Side-chain replacements in a minibinder against a glycosyltransferase

The target is a glycosyltransferase, or possibly one domain of it: MKVISFSLYGDNPKYTIGAIKNSELKETFFPGWEMRVYHNDSVPNYVLEQLEANNVVLINTGVEQGVCNAMWRFAPASEKVECFISRDCDSRLFERDAVAVQEWLDSGKCFHIIRDHPGGHAWEISAGMWGARGCFVENIQEKMNEYIQTSSWVTDRAVDQRFLQEIIYPRAVESLFLHDEYFNYEGIGTPIKRDRKLDDFAFIGEPFDENDNQLSNYRDMIIQRY

The starting binder is a 92-residue miniprotein: GIKLSDFDQDEVDEVIDELYDAIDEYQKTGDFVKMAFELKKVQKEHEALDPLIFNFLYVVFTGEEVDGVDALDLDEDEFRDFVLDFFEEVLQ

The target site is mostly loops, with aromatic side chains (W123, W153, Y182, F183, Y185) among charged ones (E124, R157). Target helices add R162, Q165, E166, M221 and R225. The binder approaches mainly with its second and third helices.

All structures and outcomes here are computed by a model, so they predict binding and do not measure it. Each trial makes replacements in the reference, the best binder so far, which is initially the starting sequence.

Trial 1. P51D+L57I alters the binder's third helix, where P51 rests against target W153 and L57 against target W123. The pair is predicted to be tolerated, and the reference stays. Both new residues keep those partners. D51 also forms a salt bridge with target R162 but lies near the negative charge of target E166, so attraction and repulsion may cancel.

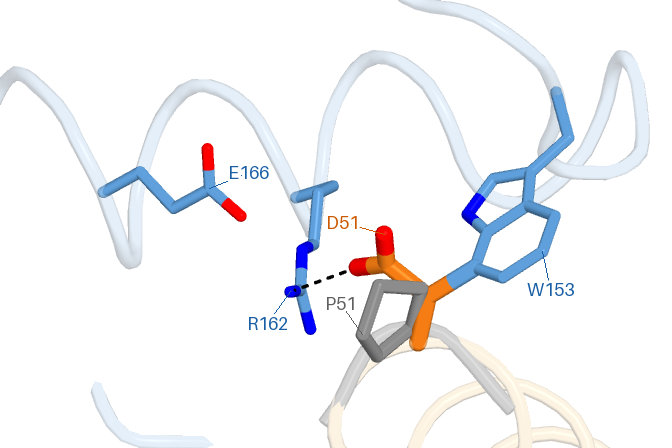
Close-up of P51D, with the old side chain in gray, the new one in orange, and target W153, R162 and E166 in blue. The close-ups each come from a single predicted structure, whose polar contacts are dashed; only those that persist from model to model count as bonds in the text.

Trial 2. P51S+Y58E replaces the proline beside target W153 and a tyrosine lying against target W123, R157 and A158. The prediction is that both are tolerated together, without displacing the reference. S51 touches target W153 and V154, while E58 retains only W123, now with a hydrogen bond. Neither original ring seems essential, although new hydrogen bonds from binder K40 may compensate for lost packing.

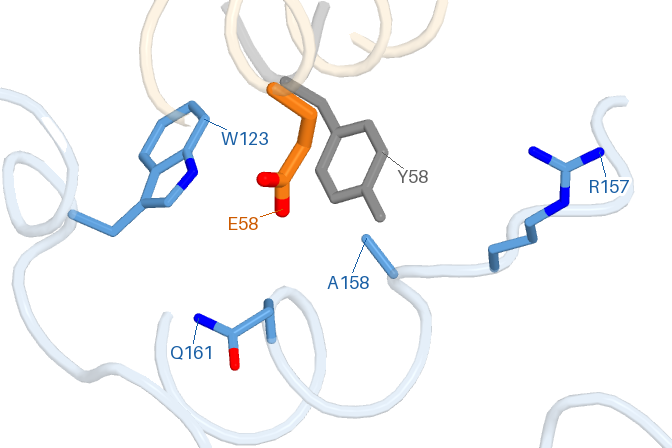
Close-up of Y58E with target W123, R157, A158 and Q161.

Trial 3. F32S+F61V exchanges two phenylalanines: F32 contacts target G119 and M221, and F61 contacts target A122 and W123. This combination is predicted to be damaging and is dropped. S32 still reaches M221 and hydrogen-bonds to the backbone of target P118, while V61 touches target G120 in place of its former partners. Smaller side chains probably cover this loop less well, but either replacement could be responsible.

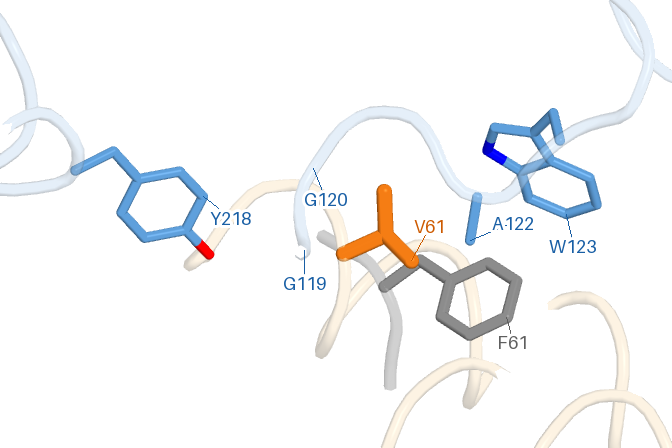
Close-up of F61V with target G119, G120, A122, W123 and Y218.

Trial 4. L57T puts a small polar residue in place of the leucine that leans on target W123. It is predicted to be tolerated, and the reference is unchanged. Threonine only grazes the tryptophan, which suggests that the leucine's hydrophobic contact contributes little.

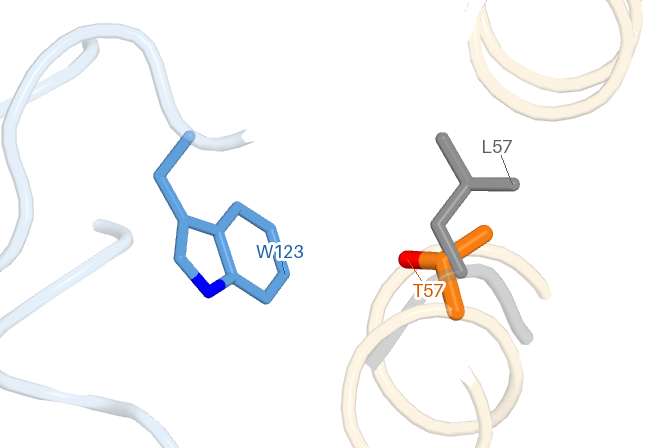
Close-up of L57T with target W123.

Trial 5. A48G+Y58N changes a loop alanine with no lasting target contact and the tyrosine against target W123, R157 and A158. The model predicts a tolerated pair, which is not carried forward. G48 also stays clear of the target, while N58 hydrogen-bonds to W123 and touches A158. As with glutamate, a smaller polar residue appears able to stand in for the ring.

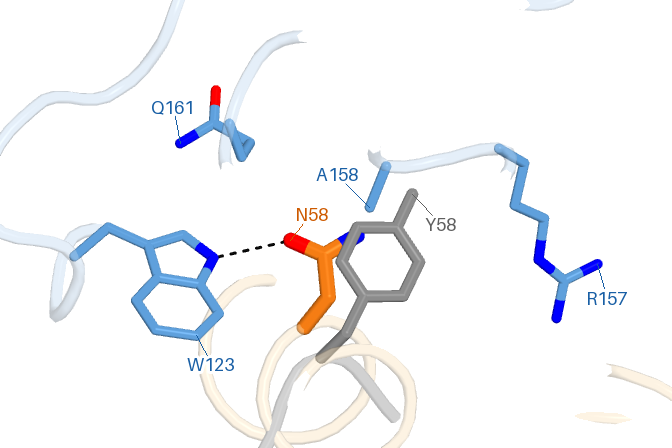
Close-up of Y58N with target W123, R157, A158 and Q161.

Trial 6. In N55F+V59Q, the outgoing asparagine hydrogen-bonds to target D156, and the valine just brushes target R157. These replacements are predicted to be tolerated, so the reference stands. F55 lies against target W153 and T155, Q59 finds no regular partner, and binder L91 now reaches W153. The added packing may simply balance the lost hydrogen bond.

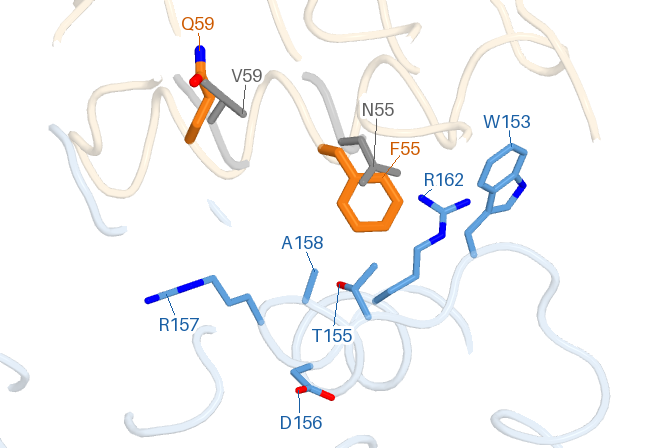
Close-up of N55F+V59Q with target W153, T155, D156, R157, A158 and R162.

Trial 7. K40S+F61R replaces a lysine that forms a salt bridge with target E124 and lies against target Y185, along with the phenylalanine on target A122 and W123. The pair is predicted to be severely damaging and is discarded. The model cannot place the binder reliably, so there are no new contacts to read. Losing a charge pair or putting a charge into a hydrophobic contact could each be costly, and this trial cannot separate them.

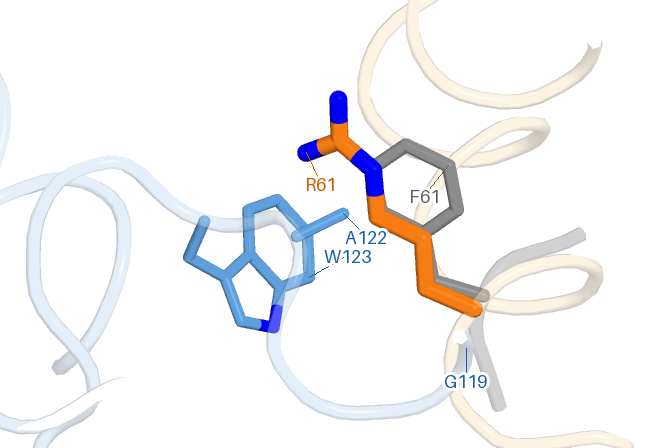
Close-up of F61R with target G119, A122 and W123.

Trial 8. F54L+F61M swaps two aromatic rings for nonaromatic hydrophobic side chains. F54 sits among target W123, Q161, R162 and Q165, and F61 rests on target A122 and W123. The predicted effect is severely damaging, and the reference is retained. No dependable binding arrangement emerges. Hydrophobicity alone may be insufficient at one or both positions, where a flat ring could fit the surface better.

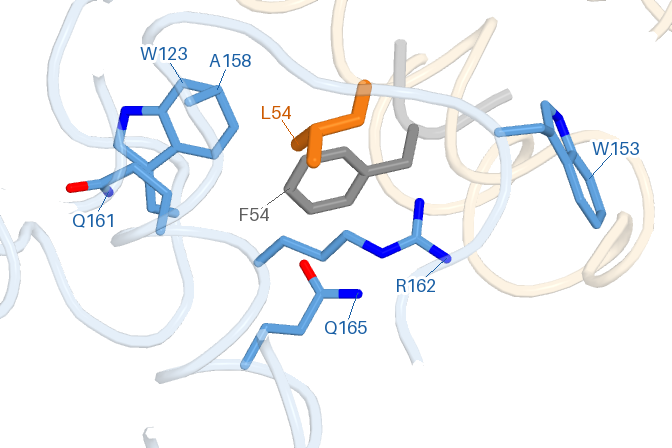
Close-up of F54L with target W123, W153, A158, Q161, R162 and Q165.

Trial 9. F37Y+L57K adds a hydroxyl to the ring touching target Y185 and substitutes lysine for the leucine on target W123. This is predicted to be advantageous, and the variant becomes the reference. Y37 keeps its packing and gains a hydrogen bond to the backbone of target F183. K57 still lies against W123, as lysine's long hydrocarbon stem allows, and binder I2 and L91 now reach target W153. The hydrogen bond is a plausible source of the gain, though this trial alone cannot assign credit.

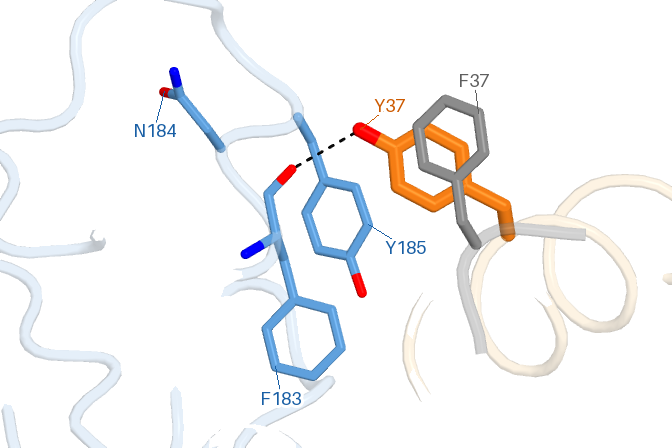
Close-up of F37Y with target F183, N184 and Y185.

Trial 10. F32L+P51V changes the ring against target G119 and M221 and the proline that now touches target W153 and V154. Together they are predicted to be severely damaging, and neither is kept. The binder has no trustworthy position in the model. Earlier tolerance of aspartate and serine at position 51 casts suspicion on the loss of F32, but valine's branched side chain could also suit the start of a helix poorly.

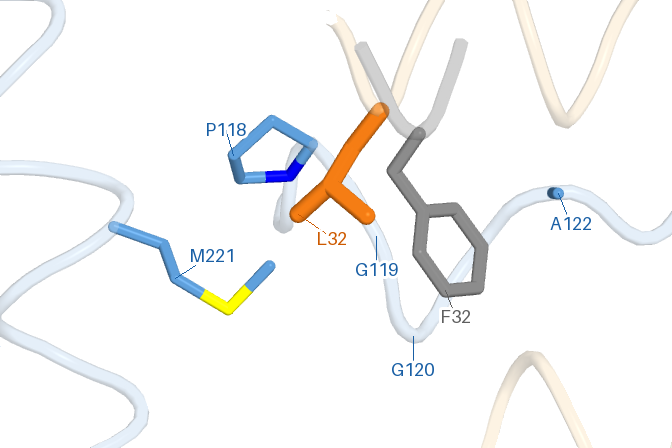
Close-up of F32L with target P118, G119, G120, A122 and M221.

Trial 11. F87W enlarges an aromatic residue in the binder's fourth helix that has no consistent contact with the target. The replacement is predicted to be advantageous and joins the reference. W87 makes no consistent target contact either, so the interface does not explain the result. Better packing within the binder is one untested possibility.

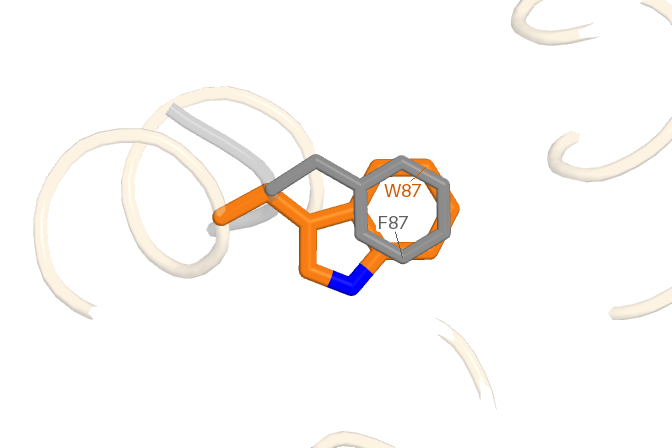
Close-up of F87W, with no target residue near enough to be drawn.

Trial 12. F54L+K57L replaces the ring nestled among target W123, A158, Q161, R162 and Q165, and returns the lysine on W123 to leucine. The result is predicted to be severely damaging and is set aside. L57 keeps its contact, but L54 no longer reaches either glutamine. Elsewhere, binder Y37 loses its hydrogen bond and binder D50 loses a salt bridge that it makes with target R162 in the reference. Since leucine at 57 served in the starting design, F54L is the likelier cause, perhaps by changing how the binder sits.

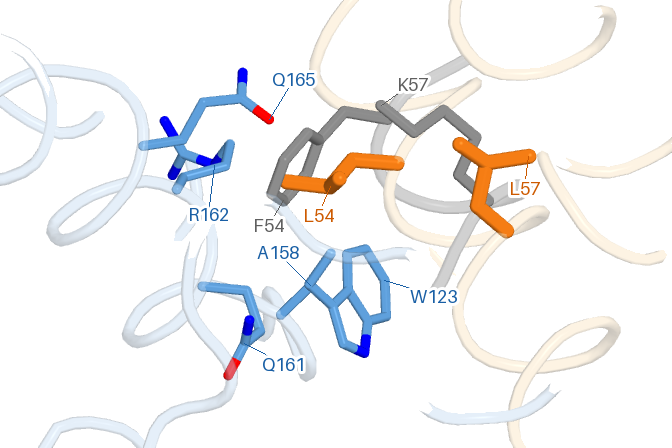
Close-up of F54L+K57L with target W123, A158, Q161, R162 and Q165.

Trial 13. Y37F removes only the hydroxyl from the residue that lies on target Y185 and hydrogen-bonds to the backbone of target F183. The model predicts that this is damaging, so Y37 stays. F37 preserves the packing but cannot make the hydrogen bond, and the salt bridge between binder D31 and target R225 also disappears. This single replacement isolates the hydroxyl's predicted value and supports a role for F37Y in trial 9.

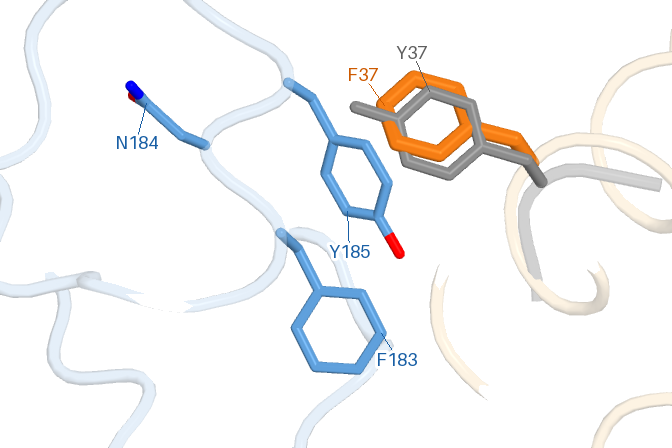
Close-up of Y37F with target F183, N184 and Y185.

Trial 14. K40S shortens the lysine that pairs with target E124 and runs alongside target Y185. On its own it is predicted to be severely damaging, and the reference keeps K40. Serine forms no salt bridge and scarcely reaches Y185, and nearby binder Y37 loses its hydrogen bond. Lysine probably supplies both the charge and the length this spot needs. Its loss could account for trial 7, leaving the effect of F61R unresolved.

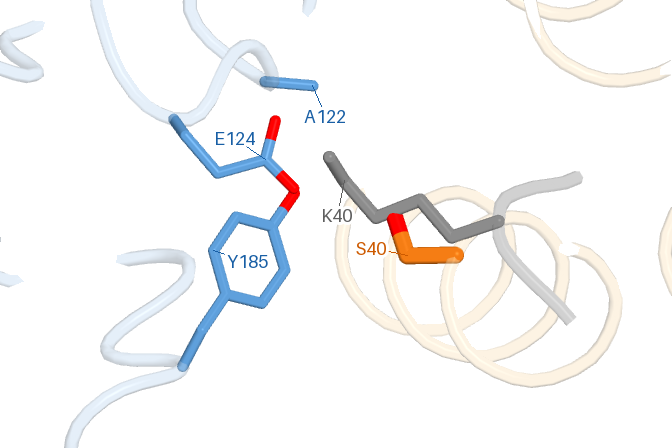
Close-up of K40S with target A122, E124 and Y185.

Trial 15. D50E lengthens an acidic residue that forms a salt bridge with target R162 while sitting near target E166. It is predicted to be tolerated, and the reference does not change. E50 keeps both the favorable pairing and the like-charged neighbor, so the extra carbon probably does little to the electrostatic balance.

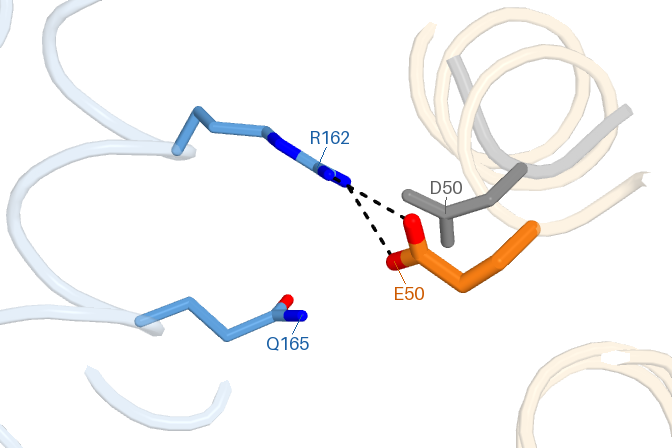
Close-up of D50E with target R162 and Q165.

Trial 16. Y58A+D73E trims the tyrosine that lies against target W123, R157 and A158 and, in the reference, hydrogen-bonds to the R157 backbone. It also lengthens a loop aspartate with no persistent target contact. The combination is predicted to be advantageous and becomes the reference. A58 still touches W123 and R157, binder V59 and F86 now press against R157, and E73 remains off the interface. Removing the ring may let the arginine settle closer to the binder. However, the smaller glutamate and asparagine brought no gain in their own pairings, so size alone may not explain this, and D73E may contribute.

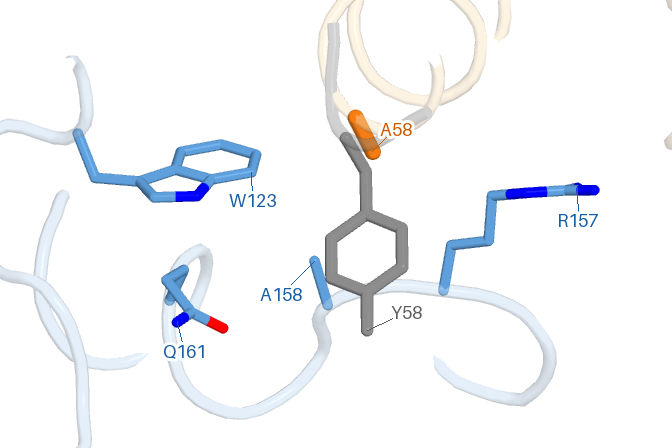
Close-up of Y58A with target W123, R157, A158 and Q161.

The best design overall carries F37Y+L57K+Y58A+D73E+F87W. It is predicted to bind far better than the starting design, and its interface is modelled with confidence. Its sequence is: GIKLSDFDQDEVDEVIDELYDAIDEYQKTGDFVKMAYELKKVQKEHEALDPLIFNFKAVVFTGEEVDGVDALELDEDEFRDFVLDFWEEVLQ

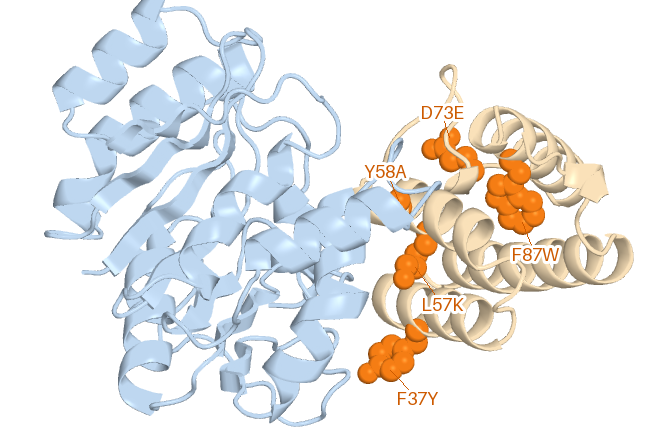
The whole final complex, with the target in pale blue, the binder in pale orange, and side chains that differ from the start as orange spheres.

For this target, the predictions most clearly favor two features of the binder's second helix. One is a long, positively charged side chain at position 40, pairing with target E124 beside Y185. The other is a tyrosine at 37, packing on target Y185 while hydrogen-bonding to the F183 backbone. They also favor keeping phenylalanine at binder positions 54 and 61, against target W123, and at 32, against target G119, although these rings were only ever replaced alongside another residue.

Binder positions 50, 51, 57 and 58 look more permissive. Either acidic residue suits 50 beside target R162, position 51 accepts aspartate or serine, and 57 accepts varied chemistry. Alanine at 58, together with E73, is favored over the tyrosine, and W87 is favored without a direct target contact. The predictions argue against shortening K40 to serine, removing the Y37 hydroxyl, or assuming that a nonaromatic hydrophobic residue can stand in for one of the three phenylalanines.